# Mutating a minibinder against a DUF3108 protein

The target is a DUF3108 domain-containing protein from Hyphomonadaceae.

Target sequence: MKRTLAVLFASTAMIASPAAAKNSGGAWTPEPGDVIEFDVLRKGKPFGSHSVTFGEDSNGRLTARTDVLLKAGLGPITVFKYELDATEVWQDGQLVSLNGEVNDDGKEGQVTATRAGNELDVDGTQFDGRVTASIIPSSHWNFAATKATELLSTEDGEILDVSVSEQGKEVIVAAGEEVEAARYLLDSDIDVTLWYDEAGRWLKLAFEARGQDIEYVLTKPY

Starting binder: GLTKEQREQLEEILKEAREFKKEVEKDLAEEGTKAQAPALKRVEQLYAVILSYLKNGATQAQIDEVKDMVDLALLAYRIGFRAAQ

This is the structural model for those sequences.
């Protein structure tokens, strides 16, 4: 029994991000060996980690491996555990494949997606079908996600309806440095805030749900 | 031992955990799925901790911590973190 919470007004929300040219022109492209590393905090306390590790497959294609582990407990009792492993393969700026597995506090999910021409053939726990090959995964490292109206879930293949809007620029601390960042609101079932620098590099994530303040703190400079 | 205020806090947390347990049990009976079994185990574990605190005493930090864990377990059961993607 699941309820759709988000109600979006029709068609007027179809304006794909009217982002200024500089927001649409992120210059950073990941290279093999790059790593994005976050400590994840819950109500200011350690909750886990979230990383994206970039590499190269045997065919010279860029890989992006996302690893998430979130855990909270009371002494020897584990109250919550979330694990996500996902691997994206990219070629010529396009997604070639996605393989993801999640254990969300005992609820398992998976997705396999493979490009076939201009489409992506998705076989996941929450969706089996074809979508445009230009869809962006929900891994957030790719700045193109700020212009998306749909994301491909790395957990289970669900097609996530999203509305992303730029909120303005501000100075934040990332990896111990003050950095000017553009702040984006990703509006879905839970409003998620994302921060990217001027080159389109992912610096921070935050959201609040039912009194649980979640914050990503970048631990390694780019 | 517990102060009067601490006992009242634990009794309220116990009430919340009991209501949570009833919610999971109702969902399990209506849906008949194994998805509710992990949630039931967690709430029963938290319930036992709260009872132990009422019987044996607890610090304010322990009371605050078990309240926080009940709230987290409720959030995870009702919403999950997948929605944050």
């Amino acid at each position: 029994m699941k309820r759709t919470l988000a109600v979006l007004f029709a068609s007027t929300a179809m304006i794909a991000s009217p982002a200024a040219a500089k927001n649409s022109g992120g210059a950073w492209t990941p290279e093999p060996g790059d790593v994005i590393e976050f400590d994840v905090l819950r109500k200011g306390k350690p909750f886990g980690s979230h990383s994206v590790t970039f590499g190269e497959d045997s065919n010279g294609r860029l890989t992006a491996r996302t690893d998430v582990l979130l855990k909270a407990g009371l002494g020897p009792i584990t109250v919550f555990k979330y694990e996500l492993d996902a691997t994206e393969v990219w070629q010529d700026g396009q997604l070639v494949s996605l393989n993801g597995e999640v254990n969300d506090d005992g609820k398992e999910g998976q997705v396999t997606a493979t490009r076939a021409g201009n489409e992506l053939d998705v076989d996941g726990t929450q969706f089996d079908g074809r979508v445009t090959a230009s869809i962006i995964p929900s891994s957030h490292w790719n700045f193109a996600a700020t212009k998306a109206t749909e994301l491909l879930s790395t957990e289970d293949g669900e097609i996530l309806d999203v509305s992303v809007s730029e909120q303005g620029k501000e100075v934040i601390v990332a990896a111990g440095e003050e950095v000017e960042a553009a702040r984006y609101l990703l509006d879905s079932d839970i409003d998620v805030t994302l921060w990217y620098d001027e080159a389109g590099r992912w610096l921070k994530l935050a959201f609040e749900a039912r009194g649980q303040d979640i914050e990503y703190v970048l631990t390694k400079p780019y | 031992g517990l102060t009067k205020e601490q006992r009242e806090q634990l009794e309220e947390i116990l009430k919340e955990a009991r209501e949570f347990k009833k919610e999971v049990e109702k969902d399990l009976a209506e849906e008949g799925t194994k998805a509710q079994a992990p949630a039931l185990k967690r709430v029963e574990q938290l319930y036992a901790v709260i009872l132990s605190y009422l019987k044996n005493g607890a610090t304010q930090a322990q009371i605050d911590e078990v309240k926080d864990m009940v709230d987290l377990a409720l959030l995870a059961y009702r919403i999950g973190f997948r929605a944050a993607q």

All structures and binding outcomes here are computed predictions, not measurements.

## Step 1

Problem: What does R82S do to the binder's predicted affinity?

Solution: Nothing meaningful, so the starting design remains the reference. In the binder's tail loop, Arg82 forms salt bridges with target Glu155, Asp156 and Glu158. Serine instead hydrogen-bonds to target Asp104 and Glu155, which may compensate.

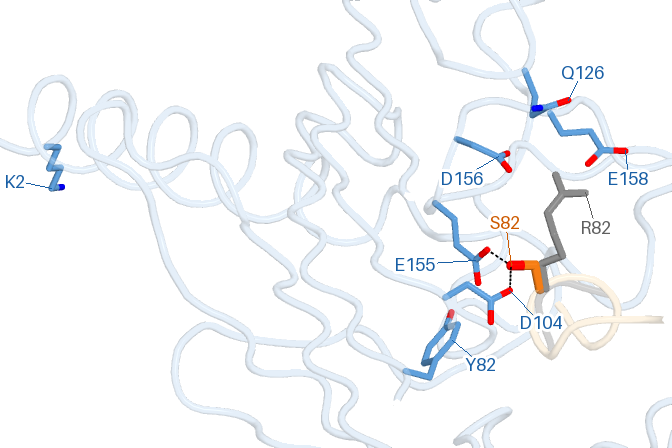
R82S, with the old side chain gray, the new one orange, and target residues including Asp104 and Glu155 blue. Here and below, any dashes link polar atoms that lie close in one sampled model; the text goes by what most predictions agree on, which may be fewer bonds.

## Step 2

Problem: Is L72H predicted to be affinity-enhancing, affinity-reducing or affinity-neutral?

Solution: Strongly affinity-reducing. On binder helix 3, Leu72 rests against target Arg42, Phe80 and Gln212. Histidine hydrogen-bonds to that arginine, keeps Phe80 and trades Gln212 for target Phe47. A polar ring probably suits these aromatic surroundings poorly, so leucine stays.

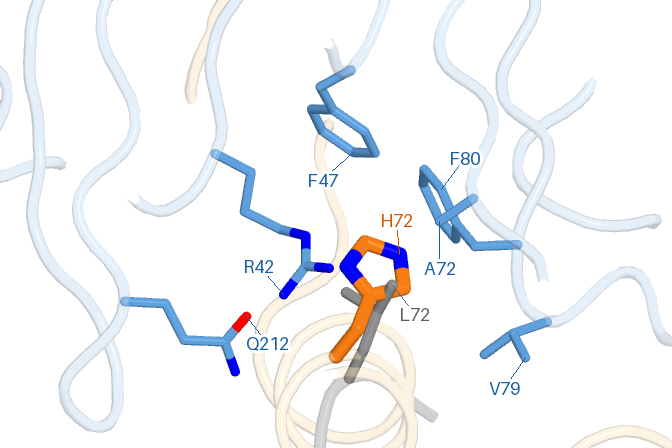
L72H beside target Arg42, Phe47 and Phe80.

## Step 3

Problem: Is the binder expected to bind better with E65H?

Solution: No, about the same, so Glu65 remains. Either side chain on binder helix 3 meets target Leu74. Histidine adds a hydrogen bond to the backbone of target Gly73, without evident benefit.

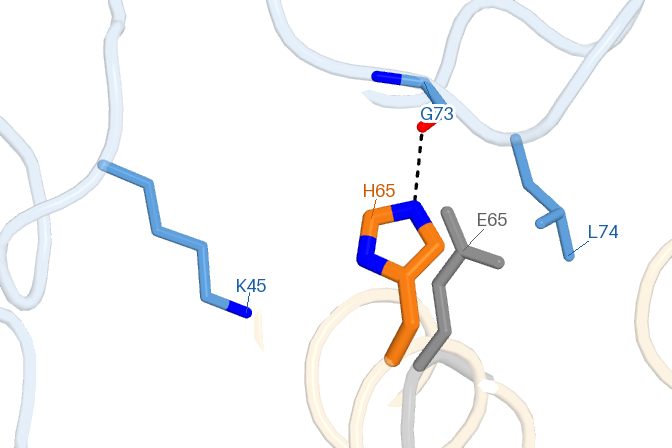
E65H near target Gly73 and Leu74.

## Step 4

Problem: Is the M69T variant predicted to be a stronger binder?

Solution: No, a weaker one, and it is dropped. Met69 on binder helix 3 lies against target strand residues Gly73 and Val79. Threonine keeps Val79 but exchanges Gly73 for Leu74. Being short, polar and branched, it may fill this space less well.

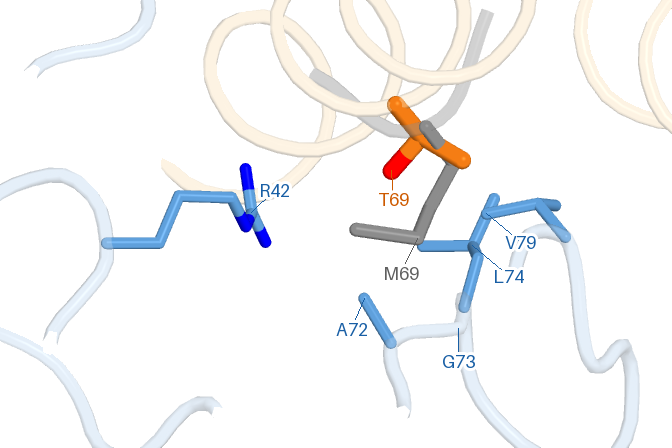
M69T with target Gly73, Leu74 and Val79.

## Step 5

Problem: Could you check whether D68Q gives the target a stronger predicted partner than the reference?

Solution: It gives a weaker one. Asp68 on binder helix 3 forms salt bridges with target Arg42 and Lys43, whereas neutral glutamine only grazes them and target Gln212. The negative charge appears to matter, and aspartate stays.

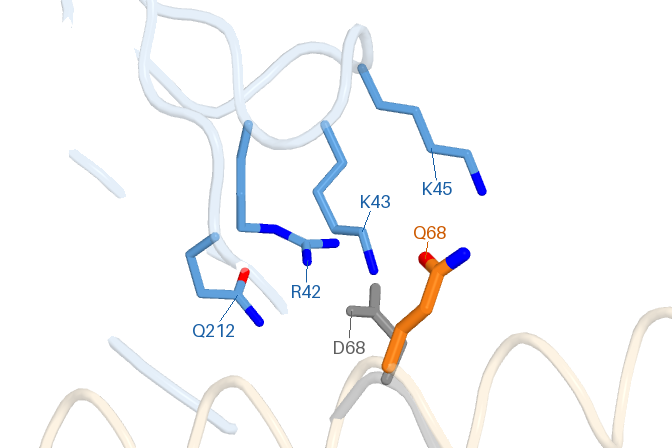
D68Q facing target Arg42, Lys43 and Gln212.

## Step 6

Problem: How does Q85N affect computed affinity?

Solution: Affinity holds steady, and Gln85 is retained. This last binder residue hydrogen-bonds to target Ser138 and Glu155. Asparagine bonds to target His50 and Tyr82, touches Leu84 and holds Ser138 through its own backbone. The polar arrangements seem interchangeable.

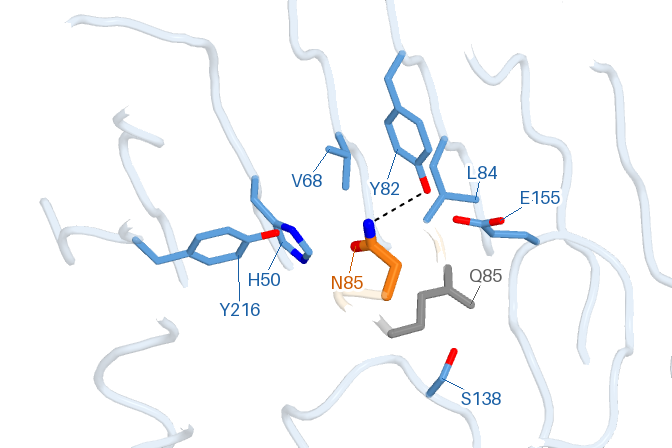
Q85N among target His50, Tyr82, Ser138 and Glu155.

## Step 7

Problem: Categorise the predicted effect of L75F: affinity-enhancing, affinity-reducing or affinity-neutral.

Solution: Affinity-enhancing, making this the new reference. Leu75 on binder helix 3 contacts target Ala209, Arg210 and Gln212. Phenylalanine keeps Ala209 and Gln212, while binder Asp68 loses its packing against target Lys43. The broad ring may cover the strand surface better, though the contacts alone do not explain the gain.

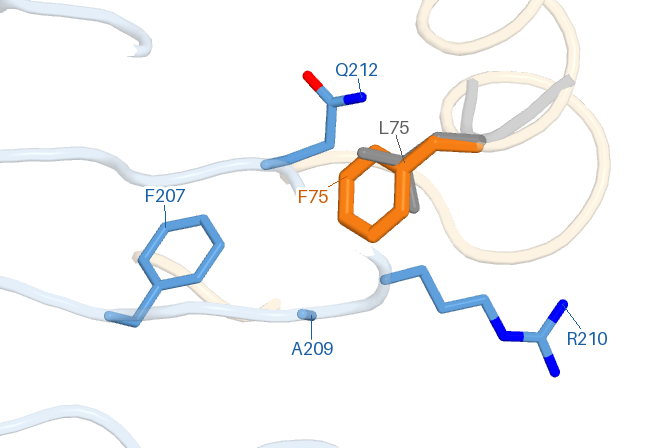
L75F near target Ala209, Arg210 and Gln212.

## Step 8

Problem: Does the binder bind better with F81L, according to the prediction?

Solution: No, about the same, so Phe81 stays. From the binder's tail it nestles among target Phe47, Phe80, Phe207 and Ile214. Leucine meets target Phe80, Tyr82 and Phe207, suggesting that a smaller hydrophobic group suffices. Nearby, binder Ala84 gains target Ile190, and binder Arg82 loses its salt bridge to target Glu155.

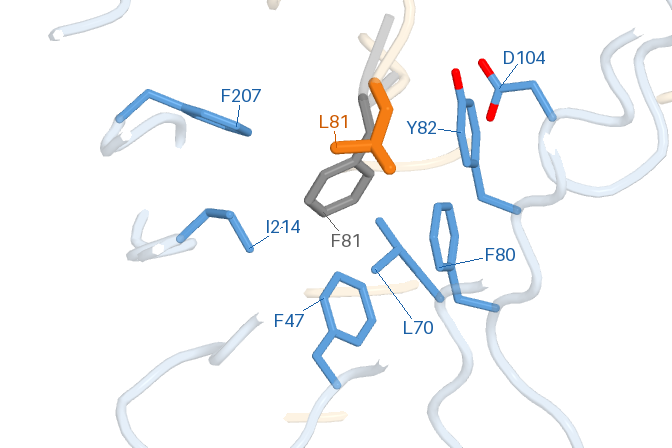
F81L among target Phe47, Phe80, Tyr82 and Phe207.

## Step 9

Problem: Is the P38L variant modelled as a stronger binder?

Solution: Yes, much stronger, and it becomes the reference. Pro38 on binder helix 2 only brushes target loop residues Asp105 and Gly106. Leucine settles against Asp105, and binder Ala35 reaches Gly106. Binder Asp68 and Leu72 also gain packing with target Lys43 and Val79, respectively. Proline can distort helices, so replacing it may seat the whole binder better.

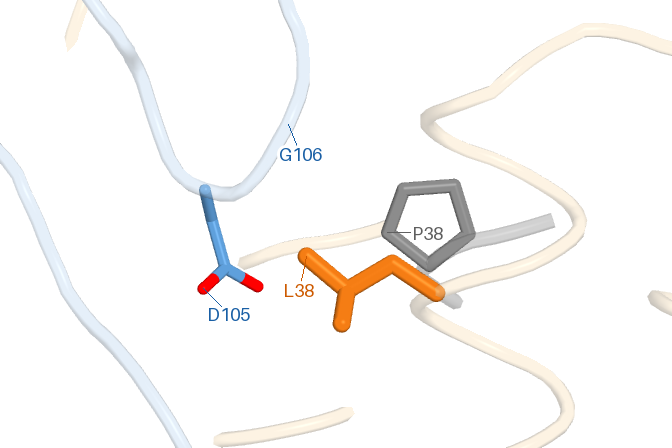
P38L beside target Asp105 and Gly106.

## Step 10

Problem: Could you work out whether A76G with R82G makes a stronger predicted partner?

Solution: It does, and both mutations enter the reference. On binder helix 3, position 76 gives up packing against target Phe80 and Asp105 but keeps its backbone hydrogen bond to Lys107. Tail position 82 sheds its contacts with target Glu155, Asp156 and Glu158, keeping its backbone bond to Asp104.

Binder Phe75 now reaches target Phe80, and binder Ala83 pairs backbones with target Ile190, although binder Leu38 leaves Asp105. Glycine's flexibility may permit this rearrangement, but this step cannot apportion credit.

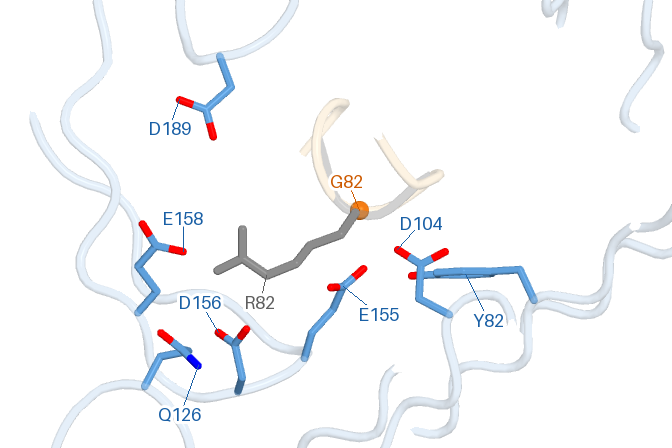
R82G with target Asp104, Glu155, Asp156 and Glu158.

## Step 11

Problem: What does D71V do to expected affinity?

Solution: Nothing meaningful, so the reference stands. Asp71 on binder helix 3 scarcely reaches target Gln212, while valine touches target Gly211. Binder Phe75 shifts from target Phe80 to Arg210. Position 71 looks peripheral.

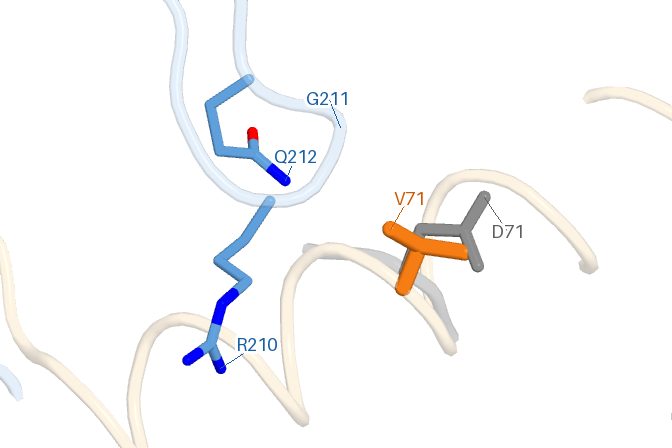
D71V near target Gly211 and Gln212.

## Step 12

Problem: Classify E65Q as enhancing, reducing or neutral for computed affinity.

Solution: Neutral, and it is not kept. Glutamine at binder position 65 leans on target Leu74 as glutamate does. Together with E65H, this suggests that the charge is dispensable.

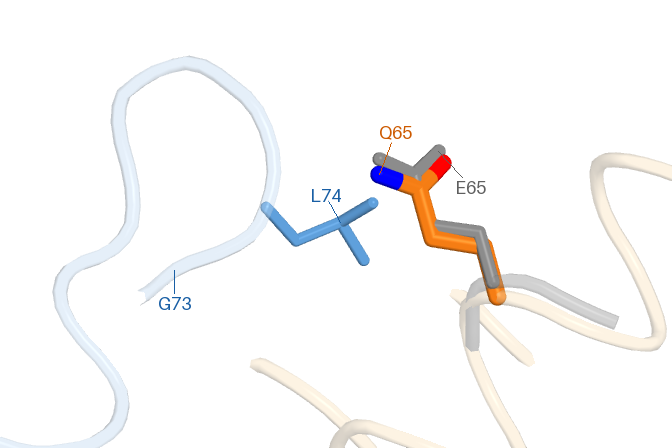
E65Q beside target Gly73 and Leu74.

## Step 13

Problem: Is binding predicted to be better with A84R?

Solution: No, about the same, so Ala84 remains in the binder's tail. Arginine preserves the contact with target Phe207, adding a salt bridge to Glu155 and a backbone hydrogen bond to His140. Losing the backbone pairing between binder Ala83 and target Ile190 may offset these additions.

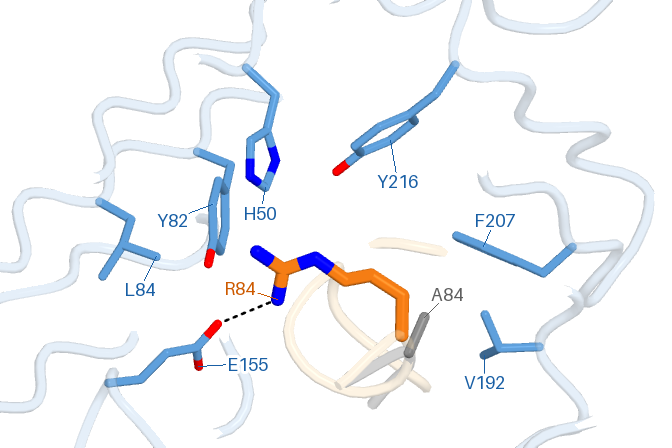
A84R with target Glu155 and Phe207.

## Step 14

Problem: Is the G76A variant expected to be a stronger binder?

Solution: No, it binds about as well, and Gly76 stays. Alanine recovers packing against target Phe80 and Asp105 and keeps the backbone bond to Lys107, while binder Phe75 loses Phe80. Since this reversal changes little, R82G probably accounts for most of the gain in step 10.

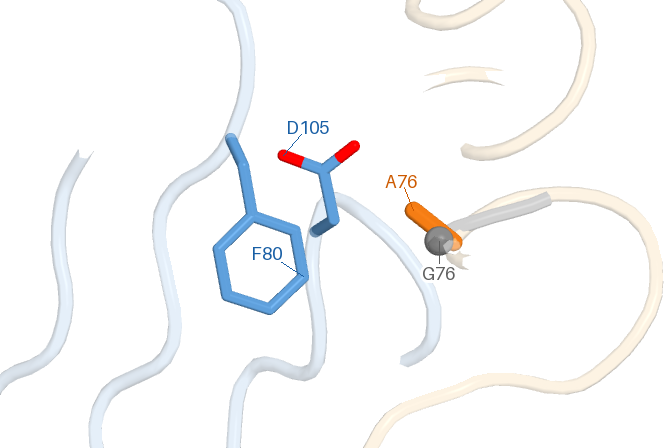
G76A beside target Phe80 and Asp105.

## Step 15

Problem: Can you check whether D71N with G82S gives the target a stronger modelled partner?

Solution: It gives an equivalent one, so neither is adopted. Binder Asn71, like aspartate, only skims target Gln212. Binder Ser82 keeps the backbone bond to target Asp104 and adds hydrogen bonds to Asp104 and Glu155. Serine has now matched both arginine and glycine in different backgrounds, leaving glycine's apparent advantage without a simple explanation.

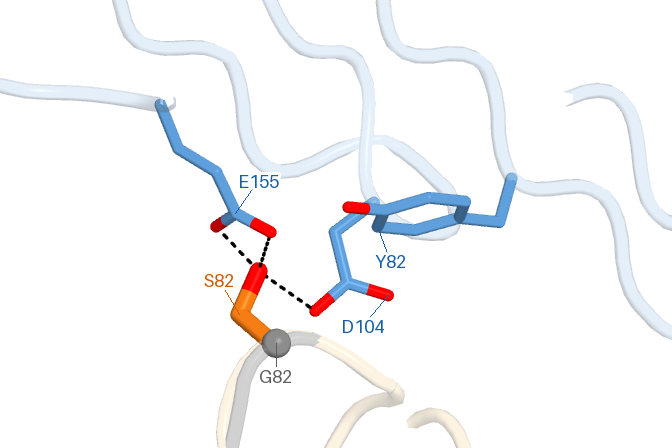
G82S near target Tyr82, Asp104 and Glu155.

## Step 16

Problem: What do M69L and R78H together do to predicted affinity?

Solution: Affinity holds steady, and the reference is unchanged. Binder Leu69 retains target Gly73 and Val79 and adds Leu74, plausibly preserving the hydrophobic fit. Further along helix 3, His78 rests against target Arg210, where binder Arg78 had placed a like charge. Any relief from repulsion brings the pair no net gain.

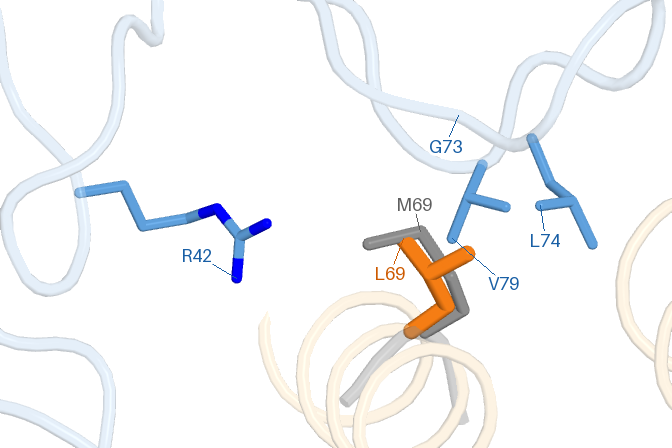
M69L with target Gly73, Leu74 and Val79.

## Step 17

Problem: Categorise M69Q with G76A: is predicted affinity enhanced, reduced or unchanged?

Solution: Reduced, so both are dropped. Binder Gln69 still touches target Gly73 and Val79, and binder Ala76 meets target Phe80 as binder Phe75 leaves it. G76A alone is neutral, which points to M69Q. As with threonine, polarity probably suits this nonpolar patch poorly.

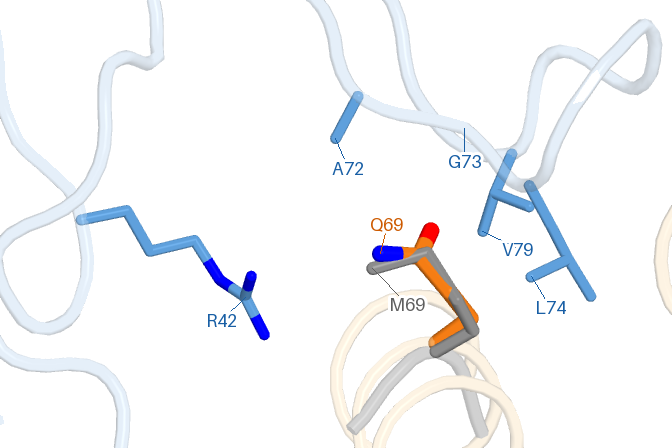
M69Q near target Gly73, Leu74 and Val79.

## The best design and what the target wants

The best design comes from step 10 and carries P38L, L75F, A76G and R82G. It is predicted to bind far better than the start, with a confidently modelled interface.

Final binder: GLTKEQREQLEEILKEAREFKKEVEKDLAEEGTKAQALALKRVEQLYAVILSYLKNGATQAQIDEVKDMVDLALFGYRIGFGAAQ

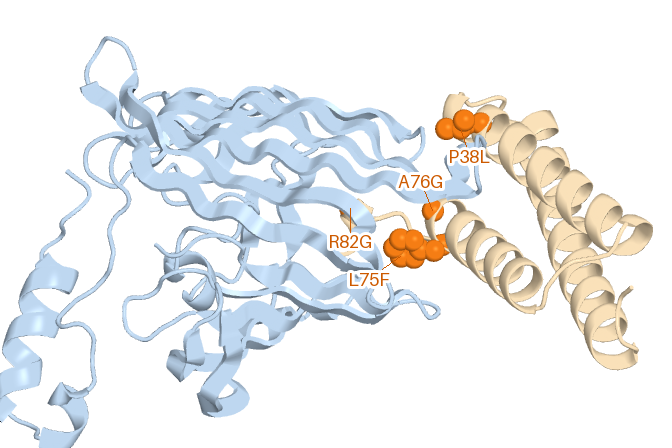
The final complex, with the target pale blue, the binder pale orange and side chains that differ from the start as orange spheres.

The predictions favor a hydrophobic face on binder helix 3 against the target's strands: methionine or perhaps leucine at 69, leucine at 72 and phenylalanine at 75. Beside it, they favor negatively charged Asp68, opposite target Arg42 and Lys43. On binder helix 2, leucine is strongly preferred to proline at 38, possibly for helix shape, since its direct contact does not persist.

In the binder's tail, phenylalanine or leucine at 81 suits the target's aromatic cluster, and a small residue at 82 serves without salt bridges. Binder positions 65, 71, 76, 84 and 85 tolerate the alternatives tried, and extra polar contacts do not reliably help. The changes to avoid are polar side chains at 69, loss of charge at 68 and especially histidine at 72.